Design review of an antibody Fv against a bacterial cupin domain protein

The target was a bacterial cupin domain protein, with this sequence: MSAAYLHIADLCREAQPPENGILSRTIYQDDRIKAVLFGFAAGQELSEHTASTPATLQFLSGEATLLLGEDEKPAGPGTFVQMGAGLKHAIHAKTPTVMLLLLHKDKA

Its site combined a hydrophobic patch on the strands with neighbouring loops rich in polar and charged side chains. The starting Fv was: VH: EVQLVQSGAEVKKPGSSVKVSCKASGGNFRLYTFSWVRQAPGQGLEWMGGILPVLVTTNYAQKFQGRVTITADESTSTAYMELSSLRSEDTAVYYCARHSLKKGGVNSWGQGTLVTVSS VL: NFMLTQPHSVSESPGKTVTISCTRSSGSKGKQFFYWYQQRPGSAPTTVIYRNDKRPSGVPDRFSGSIDSSSNSASLTISGLKTEDEADYYCQSFDSSLEEEVFGGGTKLTVL

Here is the predicted structure of the unmutated complex.
Amino acid sequence: MSAAYLHIADLCREAQPPENGILSRTIYQDDRIKAVLFGFAAGQELSEHTASTPATLQFLSGEATLLLGEDEKPAGPGTFVQMGAGLKHAIHAKTPTVMLLLLHKDKA
Amino acid sequence: EVQLVQSGAEVKKPGSSVKVSCKASGGNFRLYTFSWVRQAPGQGLEWMGGILPVLVTTNYAQKFQGRVTITADESTSTAYMELSSLRSEDTAVYYCARHSLKKGGVNSWGQGTLVTVSS
Amino acid sequence: NFMLTQPHSVSESPGKTVTISCTRSSGSKGKQFFYWYQQRPGSAPTTVIYRNDKRPSGVPDRFSGSIDSSSNSASLTISGLKTEDEADYYCQSFDSSLEEEVFGGGTKLTVL
């Protein structure tokens, strides 16, 4: 049985970037949404890919480069991205970076 | 430098299935997209699909939709491609490939796995 | 929904320059990157150009890539040809409507 809500006071504390490598945590999942929190060490990447569902990226700390299709965009605290299914994208952390990913699932 | 080592060649009968493995070494397996590309004898390269392990997101070429399943096992750093309902036209070398934003899109290819489908 | 068209073969002498074209059949601009792969006989492909015009580490600077948005095409140029450049060359781009990677038919380069 799940609680009526999930409360996390500070997402950055839940996925502090390690000295090397990456931390990822699924912080919430149900039939409609999957929320994954990433902590990237500087220089780490999430490789080019597409998703079969719409996705939201929310950057919480650090600096990164986004590749959205062919468009390179800087990303930092407060950067928000909403993208449709099928858009190829990638993230490269320039500094230690915390990012929230929301995947919007279809209900079966 | 990442190395991709694939399972050995297989001979299969029509109507059966094959599962090819691709073990990655020397990198963060879960953060990189792995794709499968095949090449029939004397033919060009043909993309079949791919997976990003950390998100368990897969994309399949429409031609193979319903016959191909791509999976990943983070504990062994191994990607898999399973092709079912095999036909003689599926005789090909099957390659896995790893994608990297920084160093060249596809920056590593496996050695290839020959799958022969014959009666 | 597009195809990538390459010449079937090209040939040129050592020391010369060759250009291999890759033309996308659709007029729609996906603004999708082009990639180039080299495949020697009996070997797995290797990447020689990524994201239109960038070289992976270890690829000689005599390999270059370019795009022409007006003709919806990309080109691989190899200068100072060497006999070891003899191989098959494939272009590749992404079809965002199908969510598929598309390869060209390949070009056989002969260095005479």
């Amino acid at each position: 049985m799940s609680a009526a809500y999930l409360h996390i006071a500070d997402l950055c504390r839940e996925a502090q970037p390690p000295e090397n490598g990456i931390l990822s945590r699924t912080i919430y999942q149900d039939d409609r949404i999957k929320a994954v929190l990433f902590g990237f060490a500087a220089g780490q990447e999430l490789s080019e890919h597409t998703a079969s569902t719409p996705a939201t990226l929310q950057f919480l700390s650090g600096e990164a480069t986004l590749l959205l299709g062919e468009d390179e965009k800087p990303a930092g605290p407060g950067t928000f991205v909403q993208m449709g299914a099928g858009l190829k994208h990638a993230i490269h952390a320039k500094t230690p970076t915390v990012m929230l990913l929301l995947l919007h699932k279809d209900k079966a | 430098e990442v190395q991709l080592v694939q399972s050995g060649a297989e001979v299969k009968k029509p109507g059966s299935s094959v599962k090819v493995s691709c073990k990655a070494s020397g990198g963060n397996f879960r953060l990189y997209t792995f794709s499968w590309v095949r090449q029939a004898p004397g033919q060009g390269l043909e993309w079949m699909g791919g997976i990003l392990p950390v998100l368990v997101t897969t994309n399949y070429a429409q031609k193979f939709q319903g016959r191909v399943t791509i999976t990943a096992d983070e504990s062994t750093s191994t990607a898999y491609m399973e092709l079912s309902s095999l036909r003689s036209e599926d005789t090909a070398v099957y390659y896995c490939a790893r994608h990297s934003l920084k160093k060249g899109g596809v920056n590593s290819w496996g050695q290839g796995t020959l799958v022969t489908v014959s009666s | 929904n597009f195809m990538l068209t390459q010449p079937h073969s090209v040939s040129e002498s050592p020391g010369k320059t060759v250009t291999i074209s890759c033309t996308r059949s659709s007029g729609s601009k996906g603004k999708q990157f082009f990639y180039w792969y080299q495949q020697r006989p009996g070997s797995a492909p290797t990447t020689v150009i990524y994201r239109n015009d960038k070289r992976p580490s270890g690829v000689p600077d005599r390999f270059s890539g370019s795009i022409d948005s007006s003709s919806n095409s990309a080109s691989l140029t190899i200068s100072g040809l060497k006999t070891e450049d003899e191989a098959d060359y494939y272009c590749q781009s992404f079809d965002s409507s199908l969510e598929e990677e598309v390869f060209g038919g390949g070009t056989k380069l002969t260095v005479l």

Numbering is sequential along each chain, and residues not marked heavy or light belong to the target. Initially, heavy CDR-H2 covered F38, L46, H49 and L101, while CDR-H1 and CDR-H3 hydrogen bonded along the stretch from E45 to E48. The light chain mainly engaged the loops carrying E70 and K88. All structures and binding effects were computed with a model, not measured. Each round started from the best design so far, called the baseline.

Round 1 tried heavy Y32I/G105S, and predicted binding was essentially unchanged, so the baseline stayed. In CDR-H1, heavy Y32 had rested against E45 and S47, whereas isoleucine only grazed S47. Heavy S105 made no lasting contact. CDR-H3 lost contacts with E45, L67 and H92, but light R51 gained a salt bridge to E48, which may have compensated.

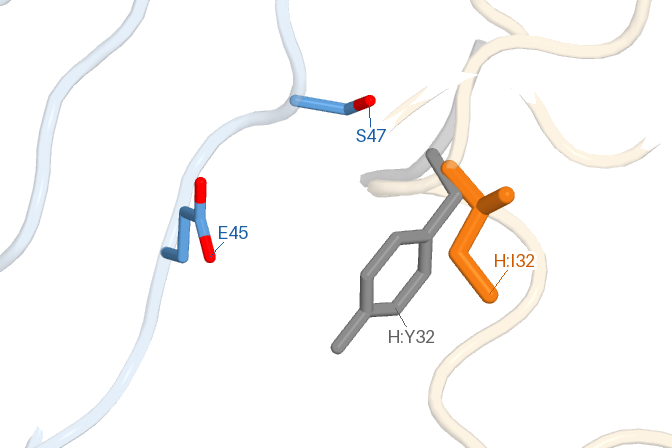
Heavy Y32I is shown near E45 and S47, with the old side chain gray, the new one orange and target residues blue. Each close-up shows one of several predicted models, with close polar atoms joined by dashes; some don't hold up in repeat predictions, and the text doesn't count them.

In round 2, heavy L101I with light K31H made no appreciable difference to predicted binding, and neither was kept. The CDR-H3 isoleucine preserved leucine's backbone hydrogen bond to E45 and its packing against L67, A90 and H92, adding E48. In CDR-L1, histidine lay against E70 as lysine had. Both replacements apparently did much the same job as the originals.

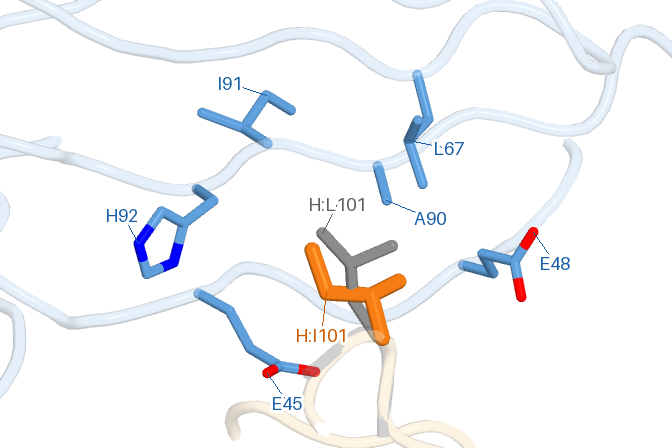
Heavy L101I is shown among target E45, E48, L67, A90 and H92.

Round 3 introduced light Q32D/F33Y, which made predicted binding much weaker and was dropped. Both original CDR-L1 residues had made backbone hydrogen bonds to E70, and the phenylalanine had also contacted L67. The variant could not be placed reliably, so its contacts were unknown. Repulsion between aspartate and E70 was plausible, as was a poor fit for the tyrosine hydroxyl.

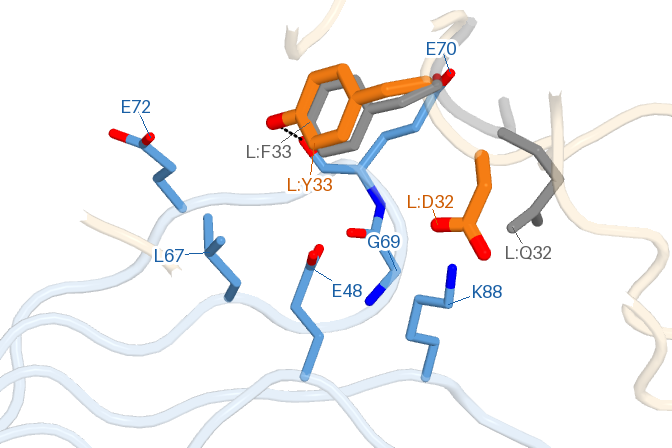
Light Q32D/F33Y is shown with target L67, G69, E70 and K88.

Round 4 combined heavy G104A with light N52Y/E101D. Predicted binding was stronger, and all three entered the baseline. In CDR-L2, light N52 had hardly reached E70, but the longer tyrosine lay against it and donated a hydrogen bond. Light D101 kept the salt bridge to K88, and heavy A104, like the glycine, had no stable contact, although nearby CDR-H3 contacts rearranged. The tyrosine offered the most direct explanation, but its share was not isolated.

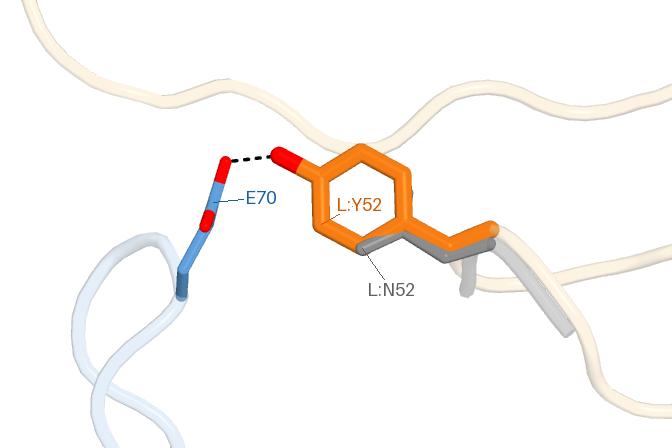
Light N52Y is shown beside target E70.

Light E99Q, in round 5, left predicted binding about level and was not adopted. This CDR-L3 position stayed against G86 while exchanging a hydrogen bond to the G86 backbone for one to T50. Removing the charge seemed only to trade one polar contact for another.

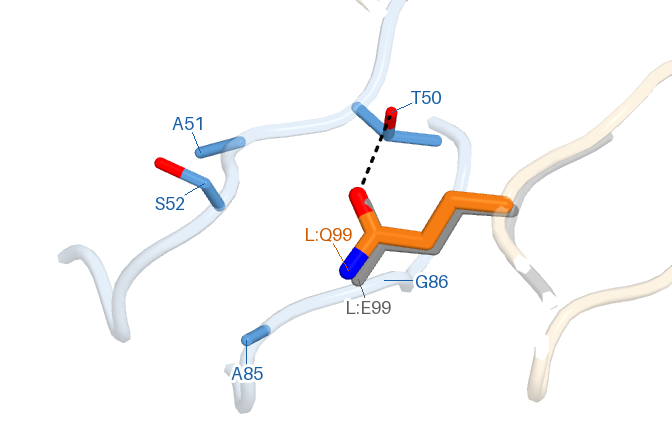
Light E99Q is shown near target T50, S52 and G86.

Round 6 paired heavy T57I with light G30Y and gave stronger predicted binding, making this the baseline. In CDR-H2, threonine had only brushed T50 and A51, whereas isoleucine settled against the A51 side of that loop. In CDR-L1, tyrosine reached G69 and E70 from a position where glycine had made no steady contact. Both mutations added packing surface, so either or both could have helped.

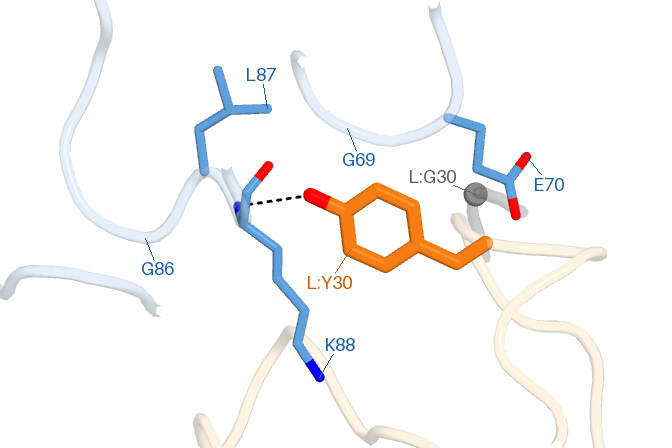
Light G30Y is shown near target G69 and E70, with the old binder laid onto the new pose.

Round 7 tested heavy R30N/I57T with light F33Y. Predicted binding weakened, and the baseline stood. Heavy R30 in CDR-H1 had contacted I22 and hydrogen bonded to S24, but the shorter asparagine scarcely reached S24. Restoring heavy T57 gave up the packing on A51. Light Y33 still touched K88 but exchanged packing on G69 and E70 for a backbone hydrogen bond to E70, and the salt bridge from light D101 to K88 disappeared. Any of these losses could have contributed.

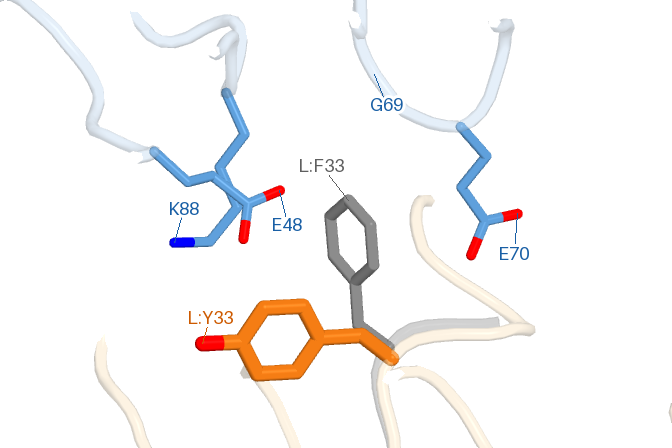
Light F33Y is shown among target E48, G69, E70 and K88.

With heavy N59D and light Y30R/F33V in round 8, predicted binding was far weaker, and the set was discarded. Heavy N59 had been only marginally in contact with T50, while both light chain rings had covered G69 and E70. No dependable pose emerged. Removing two aromatic side chains from that loop was a likely cause, though the added charges could also have mattered.

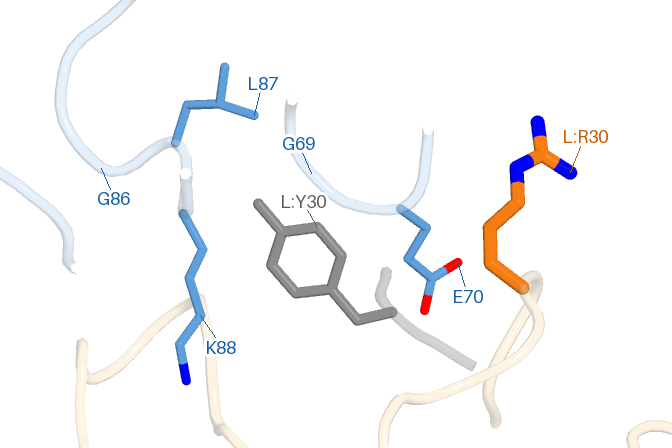
Light Y30R is shown near target G69 and E70, with the variant laid onto the earlier design's pose.

Round 9 brought heavy Y32K and light Q32Y, with no real shift in predicted binding or change of baseline. The lysine retained contact with S47 and added E45. The light chain tyrosine left glutamine's partner, E70, to hydrogen bond with E48 and lie against G69 and K88. Heavy R30 and heavy K102 lost contacts, so gains and losses may have cancelled.

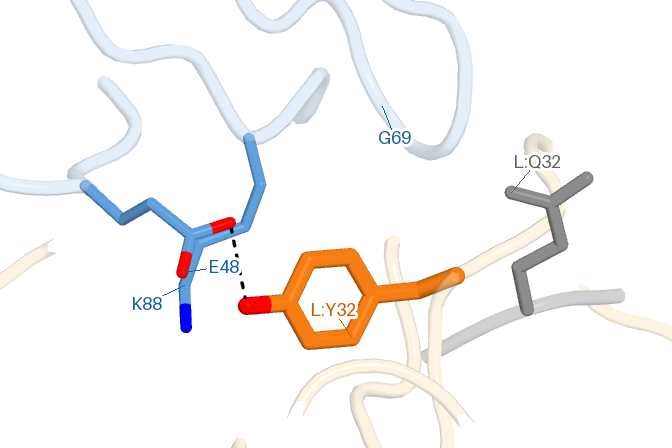
Light Q32Y is shown with target E48, G69 and K88, with the old binder laid onto the new pose.

After heavy H99K in round 10, predicted binding held steady, and histidine was retained. Both residues made the same backbone hydrogen bond from CDR-H3 to S47, which suggested that the imidazole ring itself was dispensable.

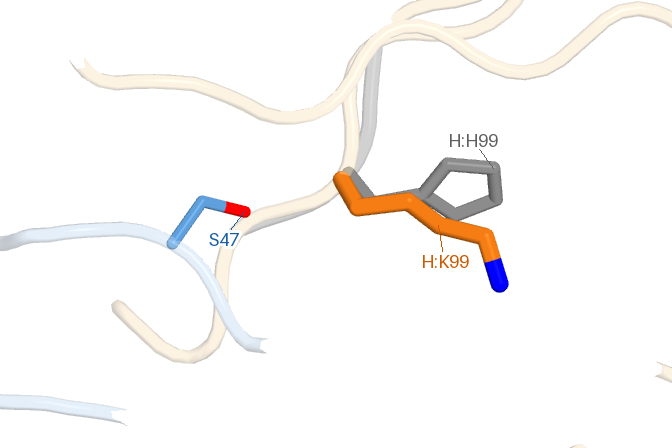
Heavy H99K is shown beside target S47.

Round 11 tried heavy Y32H/H99L, which weakened predicted binding and was set aside. Heavy H32 rested on S47 as tyrosine had, but heavy L99 lost the backbone hydrogen bond to that serine. Since lysine had preserved both the bond and predicted binding, this loss was the likelier cause, although the smaller ring at heavy 32 could not be excluded.

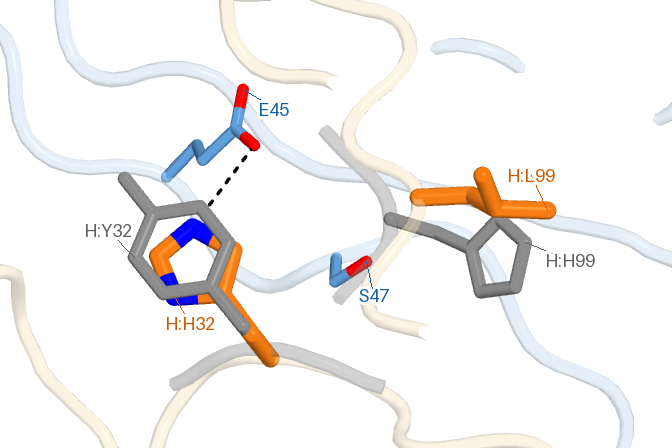
Heavy Y32H/H99L is shown with target E45 and S47.

In round 12, light E99I strengthened predicted binding and joined the baseline. The glutamate had by then been hydrogen bonding to T50 and touching G86. Isoleucine fitted against T50, S52 and G86 together. Elsewhere, heavy Y32 gained a hydrogen bond to E45, heavy N59 gained one to the T50 backbone, and heavy L55 reached V36. As glutamine had made no difference earlier, nonpolar packing probably mattered more than simply removing the charge.

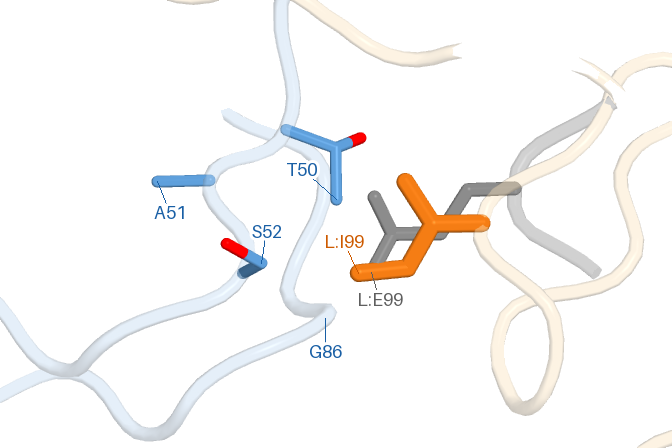
Light E99I is shown among target T50, A51, S52 and G86.

Round 13 tested heavy I57L, and predicted binding was comparable, so isoleucine stayed. Leucine kept the contact with A51 and added H49 without evident benefit. This part of the loop seemed to accept either aliphatic shape.

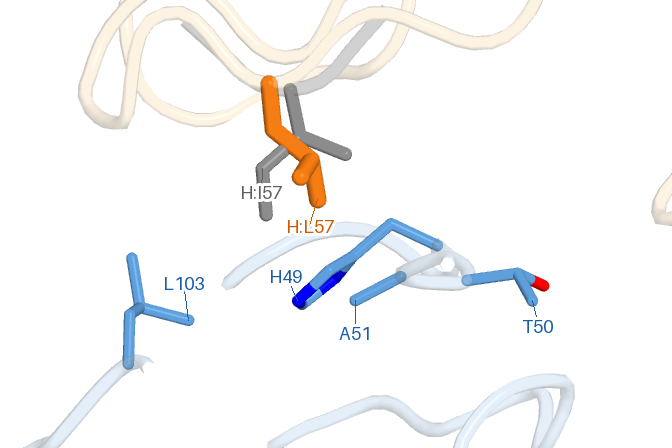
Heavy I57L is shown near target H49 and A51.

Heavy V54H and light F33S came together in round 14, where predicted binding became much weaker and neither was kept. The CDR-H2 valine had sat against F38, while histidine left that hydrophobic contact to hydrogen bond with S24. Light F33 had spanned G69, E70 and K88, but serine merely skimmed E70. Each mutation replaced nonpolar packing with a polar group, and either could have accounted for much of the loss.

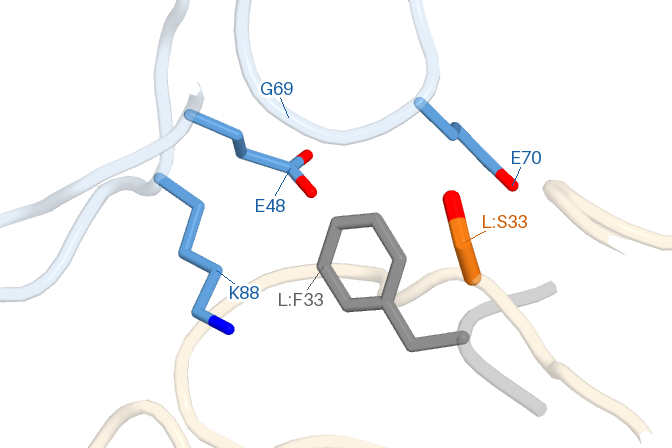
Light F33S is shown with target G69, E70 and K88.

Round 15 introduced heavy I57R, which gave weaker predicted binding and was rejected. Arginine still lay against A51, but heavy L55 lost V36 and light I99 lost T50. Given that leucine was tolerated, the long, charged side chain may have disturbed the packing around it.

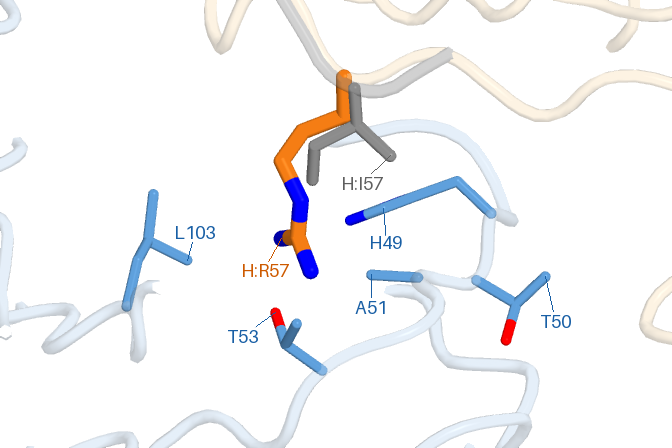
Heavy I57R is shown near target H49, T50 and A51.

Round 16 combined heavy S100R with light Q32N/F94Q. Predicted binding was much weaker, leaving the baseline in place. Heavy S100 had hydrogen bonded to E45, light Q32 had engaged E70, and light F94 in CDR-L3 had lain against T50 and K88. The variant's pose was too uncertain to interpret. Crowding by arginine and loss of the aromatic ring were both possible causes.

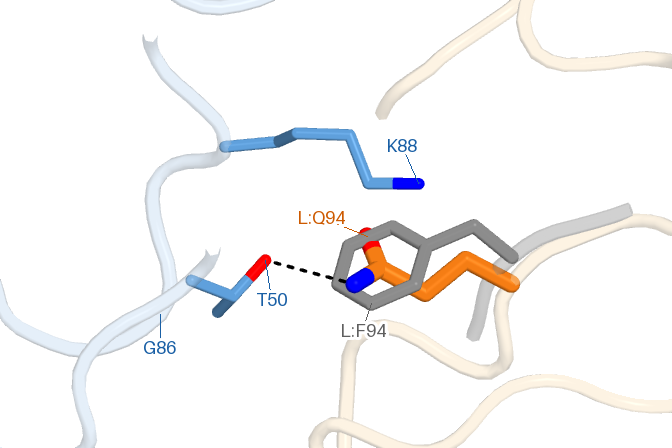
Light F94Q is shown with target T50, G86 and K88.

In round 17, heavy L31A with light Q32T made predicted binding much stronger, and both were carried forward. The CDR-H1 alanine kept leucine's contact with I22 and its main-chain hydrogen bond with S47. Heavy R30 gained a hydrogen bond to the I22 backbone and heavy V54 also reached I22, perhaps because the smaller residue allowed a closer fit. Light T32 preserved glutamine's contacts with E70 and added another hydrogen bond, consistent with a hydroxyl meeting a carboxylate. Neither mutation was tested alone.

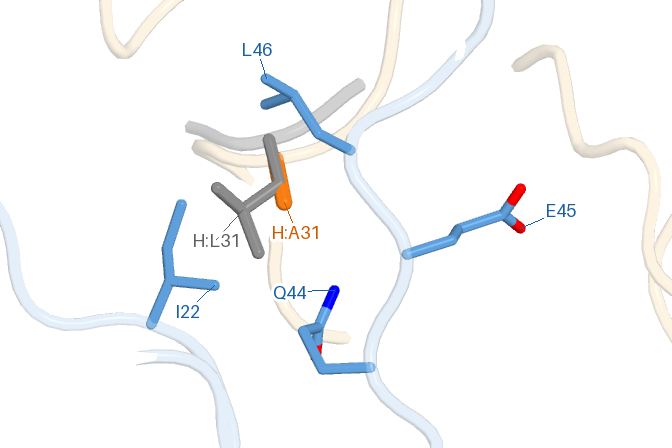
Heavy L31A is shown among target I22, Q44, E45 and L46.

Round 18 tried heavy L55Y with light S96T. Predicted binding was far weaker, and the pair was dropped. Heavy L55 had occupied the hydrophobic patch formed by target V36, F38 and L101. Tyrosine kept the latter two but exchanged V36 for L46 and H49, while heavy R30 and heavy V54 lost their packing on I22. Light T96 gave up only a faint contact with G86, so the bulky, more polar ring in CDR-H2 was the more probable cause.

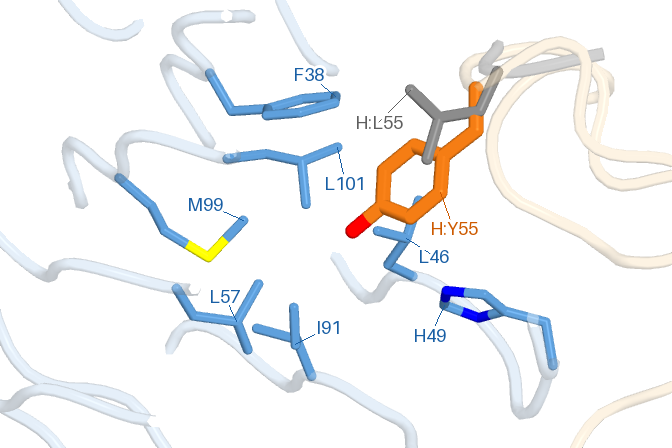
Heavy L55Y is shown among target F38, L46, H49 and L101.

The best design came from round 17, with much stronger predicted binding than the start and a confidently modelled interface. It carried heavy L31A/T57I/G104A and light G30Y/Q32T/N52Y/E99I/E101D, giving this sequence: VH: EVQLVQSGAEVKKPGSSVKVSCKASGGNFRAYTFSWVRQAPGQGLEWMGGILPVLVITNYAQKFQGRVTITADESTSTAYMELSSLRSEDTAVYYCARHSLKKAGVNSWGQGTLVTVSS VL: NFMLTQPHSVSESPGKTVTISCTRSSGSKYKTFFYWYQQRPGSAPTTVIYRYDKRPSGVPDRFSGSIDSSSNSASLTISGLKTEDEADYYCQSFDSSLIEDVFGGGTKLTVL

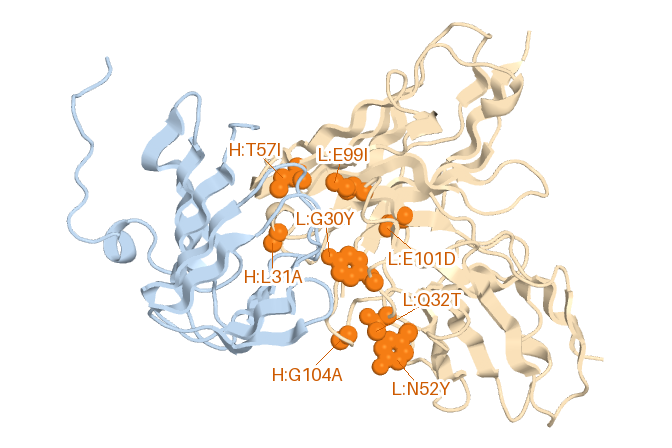
The final complex is shown with the target pale blue, the binder pale orange and side chains that differ from the start as orange spheres.

On the heavy chain, the predictions favored aliphatic side chains in CDR-H2: heavy L52, V54 and L55 over the hydrophobic patch, and isoleucine or leucine at heavy 57 against target A51. Hydrogen bonds from heavy 31 to 33 and heavy 99 to 101, many involving backbone, held the target stretch from E45 to E48, while heavy R30 reached S24. Alanine sufficed at heavy 31, and histidine or lysine served at heavy 99.

On the light chain, the predictions favored surrounding target E70 with the rings of light Y30 and light F33 and the small hydroxyl side chain of light T32. Light Y52 arrived in a favorable round but was not among the final contacts. Aromatic light F94 and acidic light D101 held target K88. Isoleucine at light 99, against T50, S52 and G86, was the only gain traced to a single mutation.

The clearest single mutation to avoid was arginine at heavy 57. Every variant that replaced light F33 also had weaker predicted binding, as did those with a larger, more polar ring at heavy 54 or 55, aspartate or asparagine at light 32, or leucine at heavy 99, though each of these warnings rested on mutations made in combination.